# Mutating a minibinder against a DUF1330 protein

A helical serine stood out on the target, a DUF1330 domain-containing protein from Eurotiomycetes. Side chains from helices 1 and 3 of the 84-residue starting binder converged on it, packing against it or forming hydrogen bonds.

Target sequence: MLVDNNTLLSKIPNSLPPDTPVIMLNLLQWNEKATYTQDYALPPCSGREAYMHRYIPAFSAIASKVGGFTVLYMGVPVSMLVGPEEDNNKWDIAALVKYPNIETFRRIVGSEEYATAALQHRDAALKDWRLFVTTESEP

Starting binder: SIEERIEEMEEFIKTFAEANDFSDEELEELLEKFDELVEDFFEKFDGDDDEEDIIQYDFMVVYFLQTLNSAAQEKRKKEEKKKQ

Computed backbone of the complex, before any changes:
């Protein structure tokens, strides 16, 4: 289920400690073809290409200005052994992305540069998305 | 093609370095790191542009993008220390 960016921003928790690193759990499903709502004078491409070749570089450039990110894991889902039947073979990428704190994530996704340079690629690329905010458990 | 993607990434690295005020030496070092990753990629994969090669290239790029971000964070920390 996709949500618009303002809805995403409104769901970011306010209760996390300001210096606690967060790990975002991602499941992504591509559109077969990227579905842009405006003419950006770009060649047609697949959803995967829009995400990997257009969105991620734009995201990375924005992230570099604030706190950055670390990819702890990125992999290709093979089979969902336990879960809803509709999720079997649905997901194209699974990823764990770490940020220094929740504010870093909020500043990236809430920035004007993200809204103008990155967001159109994310929305064009994704058919569905799960984004789950987590923190690491201390031993 | 993977070769076209490599060229696009080299241009991105240059733009990234400029936006983060990297010196010419720092930029050259980042380009060398990327070139090394590209060489390692082609030792493992033919570059035939099949789906598996493209996926593995994209994963390598994601790894490299976090390297760029880490370099930007280190540069920011050094600049903050000098201002204190």
């Amino acid at each position: 289920m996709l949500v618009d960016n303002n809805t995403l921003l409104s769901k970011i928790p306010n209760s996390l400690p300001p210096d606690t690193p967060v790990i975002m759990l991602n499941l992504l499903q591509w559109n077969e073809k990227a579905t842009y709502t405006q003419d950006y004078a770009l060649p047609p491409c697949s959803g995967r290409e829009a995400y990997m070749h257009r969105y991620i570089p734009a995201f990375s450039a924005i992230a570099s200005k604030v706190g950055g990110f670390t990819v702890l894991y990125m992999g290709v889902p093979v089979s969902m052994l336990v879960g809803p039947e509709e999720d079997n073979n649905k997901w194209d990428i699974a990823a764990l992305v770490k940020y220094p704190n929740i504010e870093t994530f909020r500043r990236i996704v809430g920035s004007e540069e993200y809204a103008t340079a990155a967001l159109q690629h994310r929305d064009a690329a994704l058919k569905d998305w799960r984004l789950f905010v987590t923190t690491e458990s201390e031993p | 093609s993977i070769e076209e993607r490599i060229e696009e990434m080299e241009e991105f690295i240059k733009t990234f370095a400029e936006a983060n005020d990297f010196s010419d030496e720092e930029l050259e070092e980042l380009l060398e790191k990327f070139d090394e990753l590209v060489e390692d990629f082609f030792e493992k994969f033919d570059g035939d542009d099949d789906e598996e090669d493209i996926i593995q290239y994209d994963f390598m790029v994601v790894y490299f993008l976090q390297t760029l971000n880490s370099a930007a964070q280190e540069k920011r920390k050094k600049e903050e220390k000098k201002k204190q």

That serine, target S64, lay in a site made of a helical face, a glycine-rich loop and neighbouring strands. Every structure and every effect on binding described here was computed, and none was measured. Each design was made from the current lead, the best binder up to that point, and compared with it. Residues belong to the binder unless assigned to the target.

## Q66H/Q73I

Q66H/Q73I greatly weakened predicted binding. On helix 3, Q66 had hydrogen-bonded to the backbone of target V71, and Q73 to that of target S64. The variant could not be placed reliably. Isoleucine cannot form a side-chain hydrogen bond, but either mutation could have been responsible.

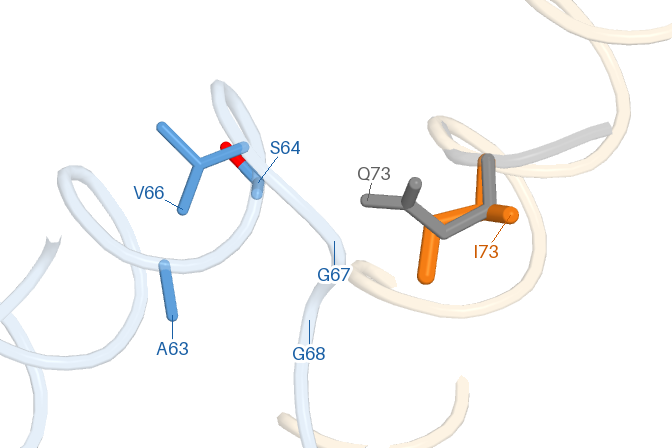
Q73I near target S64, G67 and G68, with the old side chain gray, the new one orange and target residues blue. Here and below, any dashes link polar atoms that lie close in one sampled model; the text goes by what most predictions agree on, which may be fewer bonds.

## R5K/Q73N

In silico, the R5K/Q73N variant's affinity fell far below the current lead's. R5, on helix 1, had formed a salt bridge with target E49 and a hydrogen bond with target H53. Both mutations preserved chemical character while shortening reach, which may have mattered, although no dependable bound structure emerged to show it.

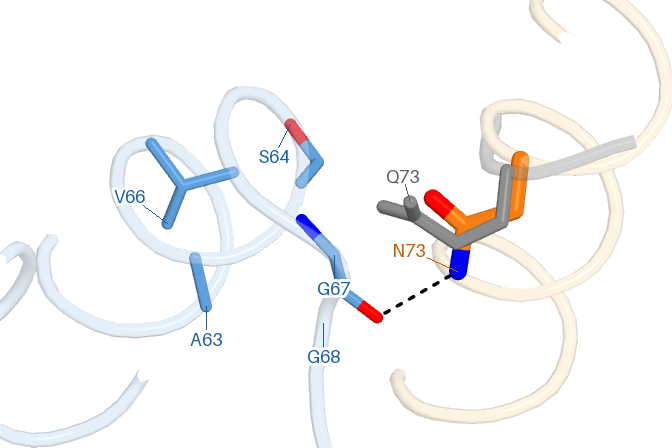
Q73N beside target S64, G67 and G68.

## F16L/L65I

With F16L/L65I, the result was a much looser predicted binder. F16 on helix 1 had rested against target A61 and S64, and L65 on helix 3 against target I56 and S60. Their replacements only grazed these surfaces, suggesting that shape mattered as well as hydrophobicity.

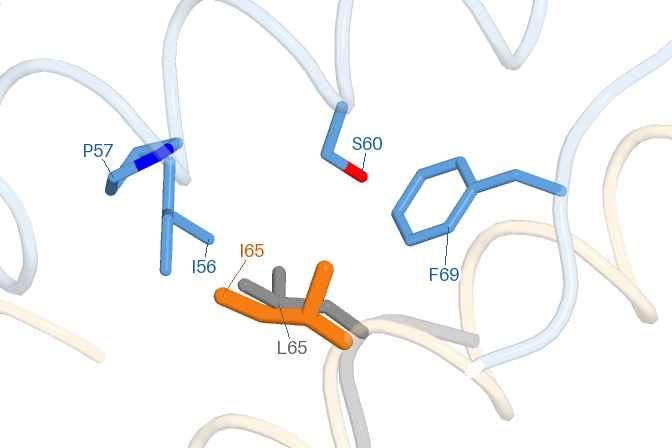
L65I among target I56, S60 and F69.

## R5I/L65V

After R5I/L65V, the binder was expected to bind far more loosely. I5 still touched target H53 but lacked arginine's salt bridge and hydrogen bond, while the shorter V65 reached target I56 but no longer target S60. A new hydrogen bond from R76 to the backbone of target K65 apparently could not compensate.

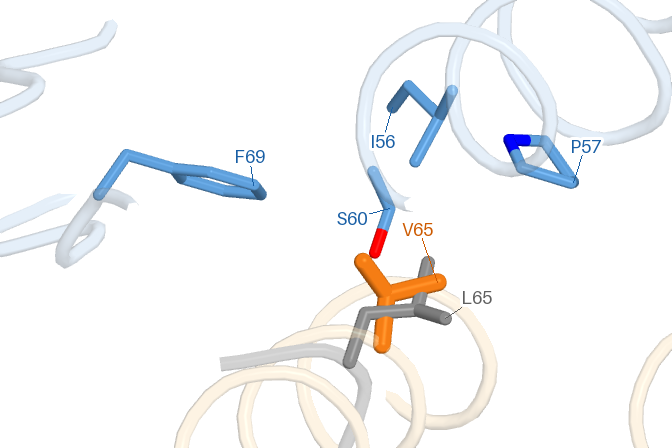
L65V facing target I56 and S60.

## R5Q/D58V

R5Q/D58V sharply weakened modelled binding. D58, on helix 3, had paired with target R48 and hydrogen-bonded to target H53. The design therefore removed the charges behind the salt bridges at both positions, a plausible reason why it found no convincing placement.

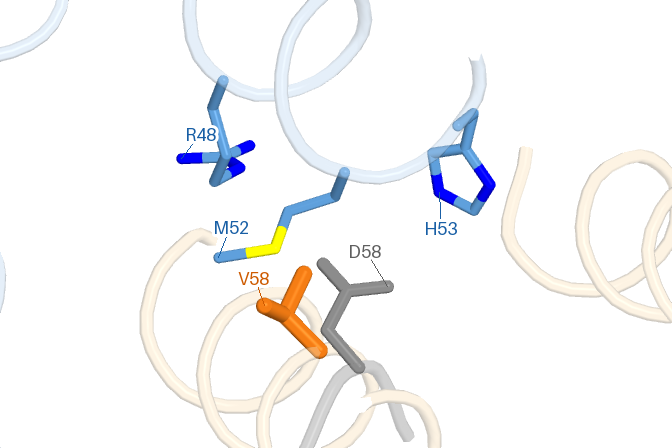
D58V near target R48, M52 and H53.

## L65V/Q66F

The computed affinity of L65V/Q66F declined steeply relative to the current lead. F66 lay against target F69, V71 and M74, but gave up the hydrogen bond to the target V71 backbone. V65 again missed target S60, and N69 let go of target S64. The added hydrophobic packing seemed a poor exchange.

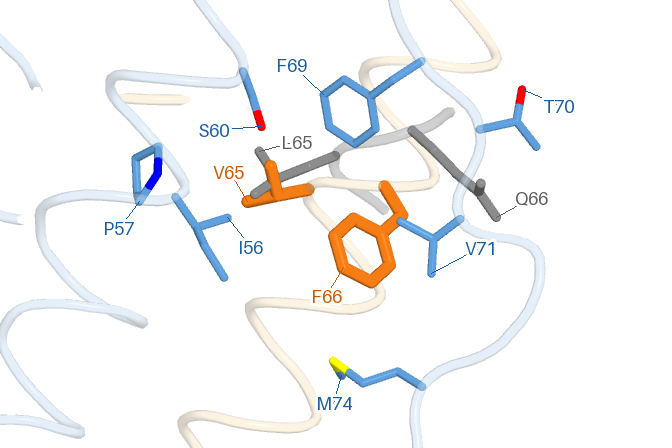
Q66F and L65V with target I56, S60, F69, V71 and M74.

## I54P/D58N

I54P/D58N yielded a far looser binder in the prediction, with no trustworthy bound arrangement. I54 had only brushed target R48, but proline could have distorted helix 3. Asparagine, meanwhile, kept aspartate's size without the charge that complemented target R48. The two effects could not be separated.

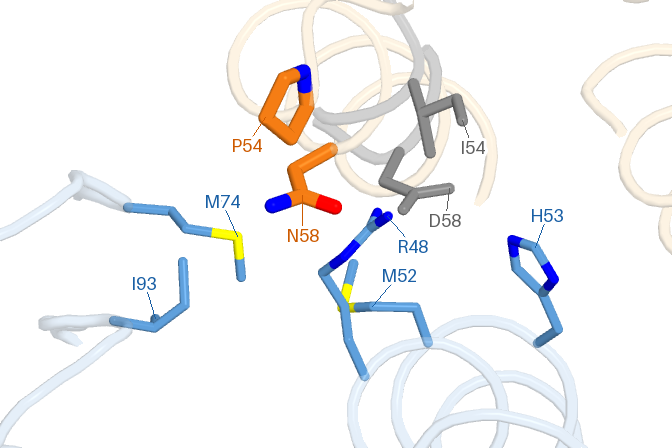
D58N and I54P near target R48, M52 and H53.

## F59E/S70H

After F59E/S70H, the binder was predicted to bind more tightly, and it became the current lead. On helix 3, F59 had covered target M74, V76 and I93, whereas E59 touched only the methionine. S70 had lacked a steady partner, but H70 hydrogen-bonded to target T70 and the backbone of target F69. These bonds may have outweighed the lost packing, though neither mutation was tested alone.

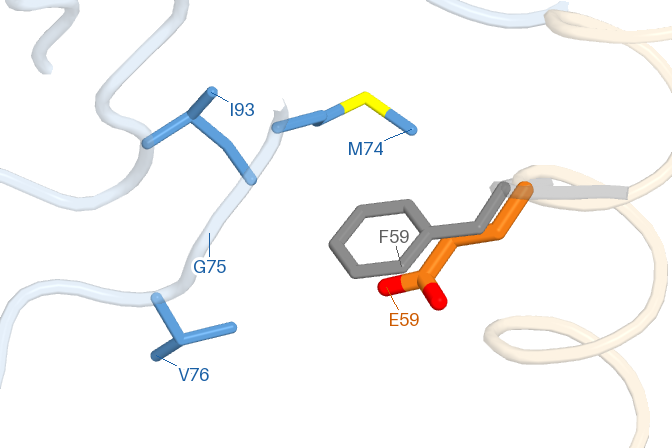
F59E beside target M74, V76 and I93.

## R5Q/L65E

R5Q/L65E severely weakened predicted binding. R5 had hydrogen-bonded to target H53, and L65 had nestled against target I56, P57 and S60. The variant's position was uncertain, but burying a carboxylate against that largely nonpolar patch would probably be costly.

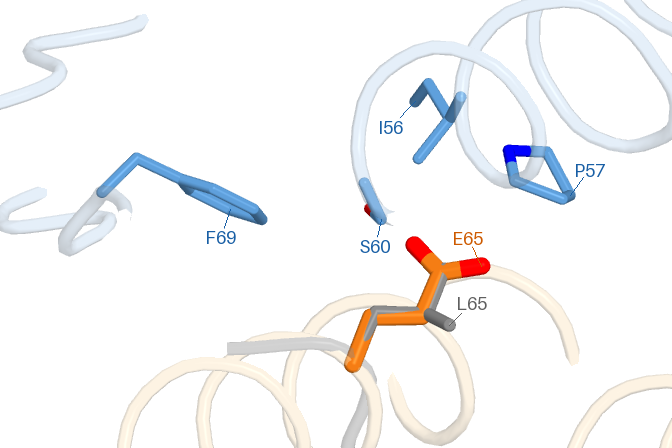
L65E, with the variant laid onto the earlier design's pose, near target I56, P57 and S60.

## F12I/N20D

In silico, the F12I/N20D variant's affinity dropped far below the current lead's. On helix 1, F12 had spanned target P57 and A61. I12 reached only the proline, and F16 also lost target A61. Since D20 kept the hydrogen bond to target S64, lost packing was the more visible explanation, although the new charge may have contributed.

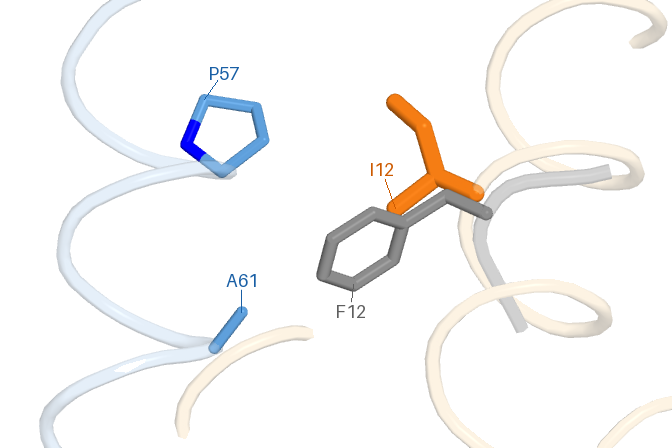
F12I opposite target P57 and A61.

## K14R/Q66S

K14R/Q66S gave a tighter predicted binder, and both mutations were carried forward. Position 14 on helix 1 made no lasting target contact before or after. S66 retained the hydrogen bond to the target V71 backbone with a smaller side chain, while N69 regained a bond to target S60 that had disappeared with F59E/S70H. Serine may have let helix 3 settle better, but an indirect effect of R14 remained possible.

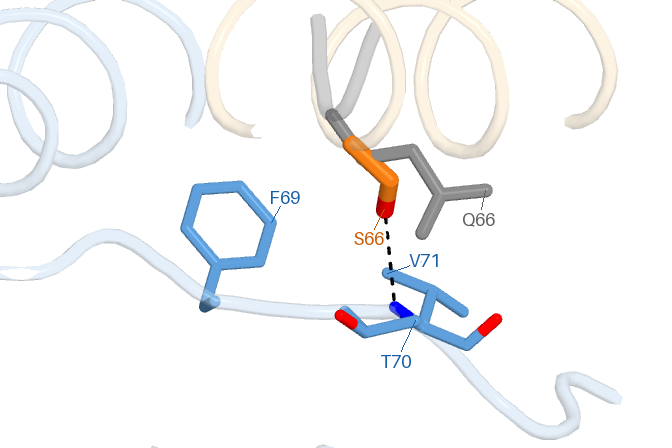
Q66S alongside target F69, T70 and V71.

## R5L/E59I

After R5L/E59I, the binder was expected to bind more tightly, and it took over as the current lead. L5 leaned on target H53 without arginine's hydrogen bond. I59 contacted target I93 as well as M74, and I55 came to rest against target R48. Returning a hydrophobic side chain to this nonpolar strand surface plausibly helped, although its share of the gain was not isolated.

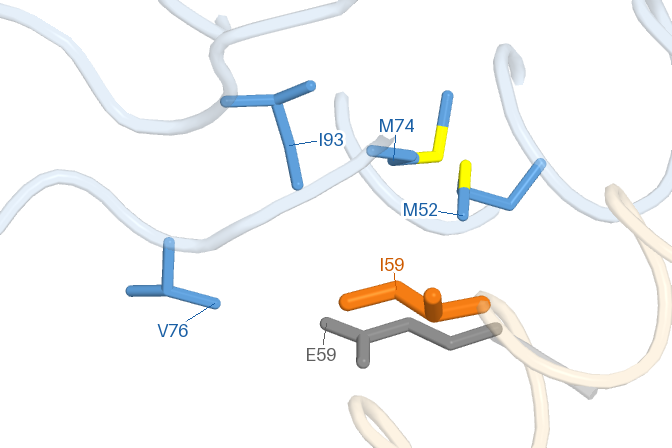
E59I near target M74, V76 and I93.

## F12L/N69D

F12L/N69D weakened computed binding. As in the F12I design, positions 12 and 16 both lost target A61. On helix 3, D69 gained a bond to the target F69 backbone but lost those to target S60, perhaps because aspartate lacks asparagine's hydrogen-bond donor. N20 also released target S64.

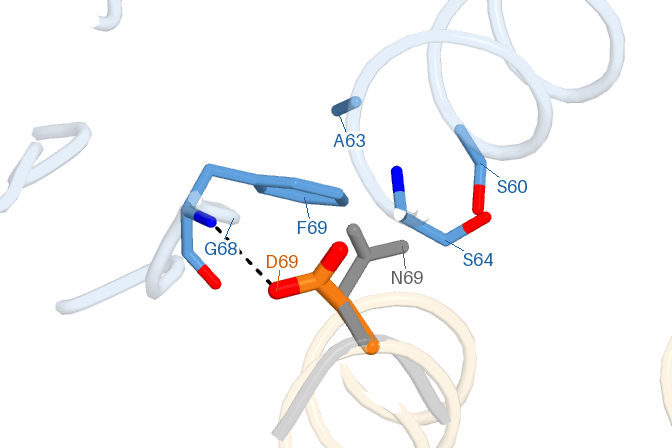
N69D among target S60, S64, G68 and F69.

## I55W/R76L

The modelled affinity of I55W/R76L declined relative to the current lead. W55, on helix 3, spread across target W30, R48, M52, V76 and I93, but I59 lost target M74 and I93, and V62 lost target M52. Further along the helix, L76 gave up arginine's hydrogen bond to the target S64 backbone. Tryptophan may have won its contacts at its neighbours' expense.

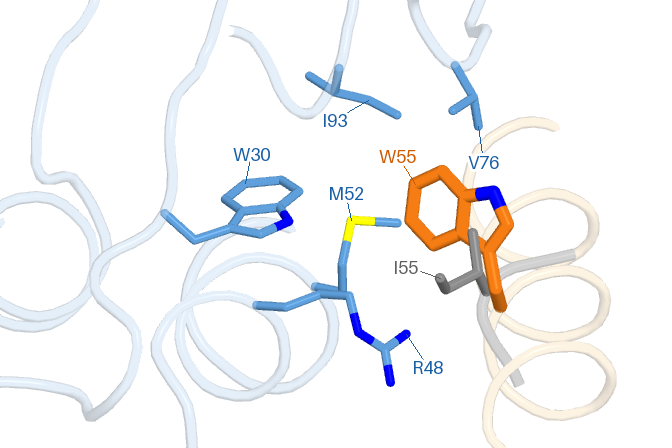
I55W with target W30, R48, M52, V76 and I93.

## L5V/Q73R

L5V/Q73R produced a looser predicted binder. V5 still touched target H53. R73 bonded to the backbone of target G67 in place of target S64, and lost glutamine's packing against the target's G67 and G68. N20's bond to target S64 also vanished, suggesting a poorer fit around that serine.

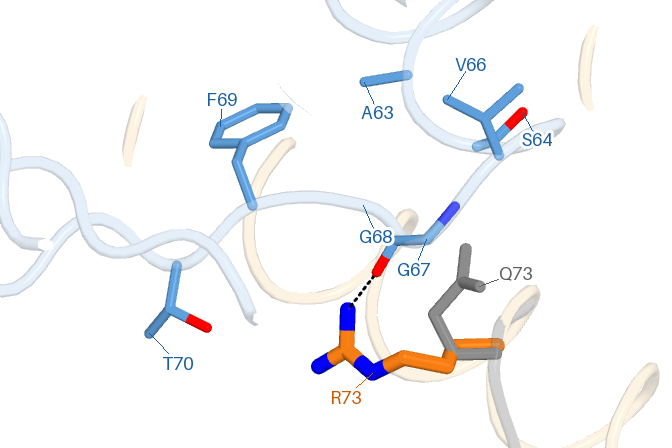
Q73R beside target S64, G67 and G68.

## I59W/N69Q

After I59W/N69Q, the binder was expected to bind more loosely. W59 covered more of the strand surface and hydrogen-bonded to the target M74 backbone. Q69 kept its bonds to the target backbone but missed the hydroxyl of target S60. Elsewhere, F12 lost target A61, and D58 and V62 lost target M52, so the larger side chains may have shifted the interface.

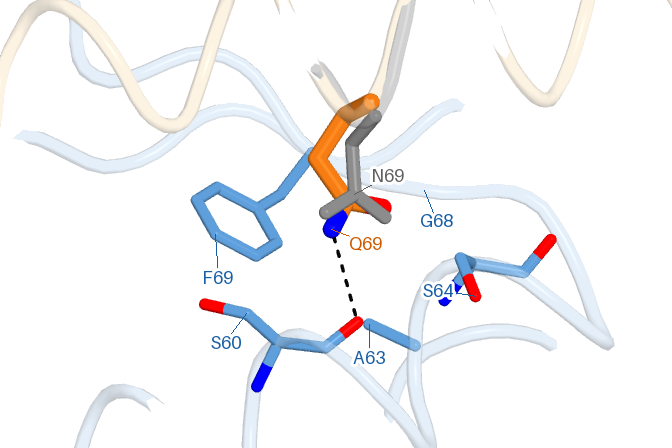
N69Q near target S60, A63, S64 and F69.

## L65F/A72V

L65F/A72V weakened predicted binding. Locally, both helix 3 mutations added packing: F65 reached target P57, and V72 pressed on target S64, which alanine had scarcely reached. However, F12 lost target A61 and N20 lost its bond to target S64. The extra bulk may have nudged helix 1 away.

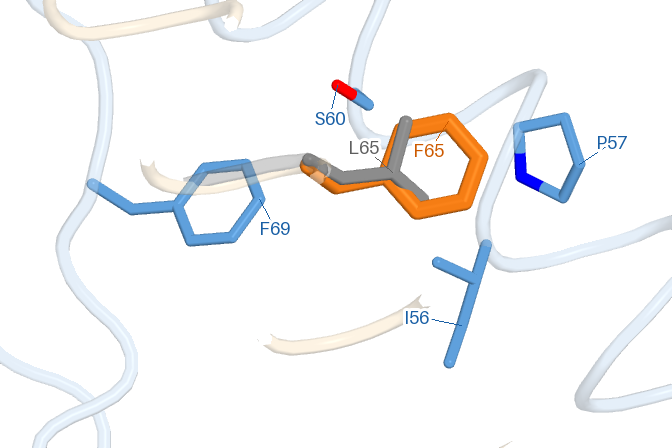
L65F facing target I56, P57 and S60.

## F16L/S66H

In silico, the F16L/S66H variant's affinity fell far short of the current lead's. H66 preserved the bond to the target V71 backbone, and H70 renewed its bonds to target F69 and T70. L16, however, again made only glancing contact with target A61 and S64. That pointed toward the missing aromatic ring, although both designs containing H66 had also fared poorly.

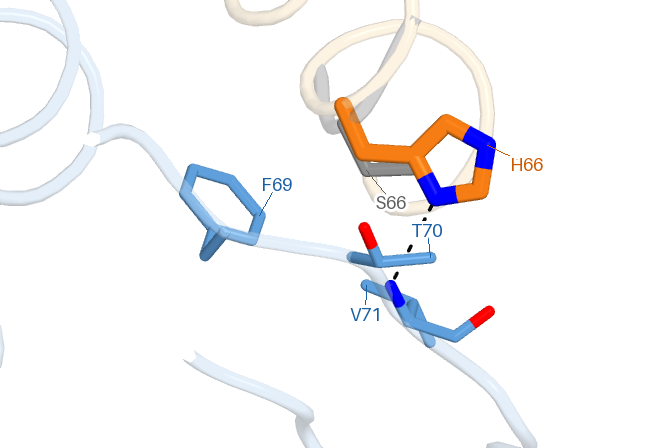
S66H alongside target F69, T70 and V71.

## The resulting binder

The best design overall carried R5L/K14R/F59I/Q66S/S70H relative to the start. Its predicted binding was far better than the starting binder's, and its interface was modelled with confidence.

Final binder: SIEELIEEMEEFIRTFAEANDFSDEELEELLEKFDELVEDFFEKFDGDDDEEDIIQYDIMVVYFLSTLNHAAQEKRKKEEKKKQ

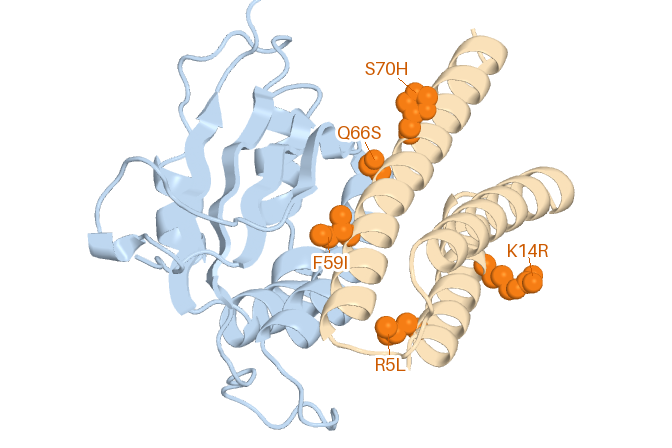
The whole final complex, with the target pale blue, the binder pale orange and side chains that differ from the start as orange spheres.

## What this target wants from a binder

Because mutations came in pairs, preferences at single positions remained inferences. On helix 1, the predictions favored aromatic F12 and F16 over target P57, A61 and S64, with N20 hydrogen-bonding to that serine. Position 5 did not require a charge, since leucine served against target H53.

On helix 3, they favored acidic D58 beside target R48 and medium-sized hydrophobic side chains nearby: I59 on target M74 and I93, and L65 on target I56 and S60. V62 and Y63 also lined the final interface but were never varied. Further along, the preference was for polar groups able to bond to the target backbone: S66 to target V71, N69 to target S60 and S64, and Q73 and R76 to target S64. H70 arrived with an improvement, but its contacts did not persist in the final design.

The predictions argued against shrinking the helix 1 aromatics, neutralizing D58, replacing L65 or altering the amides at 69 and 73. They also disfavored extra bulk on helix 3, where new local contacts repeatedly came with losses elsewhere in the interface.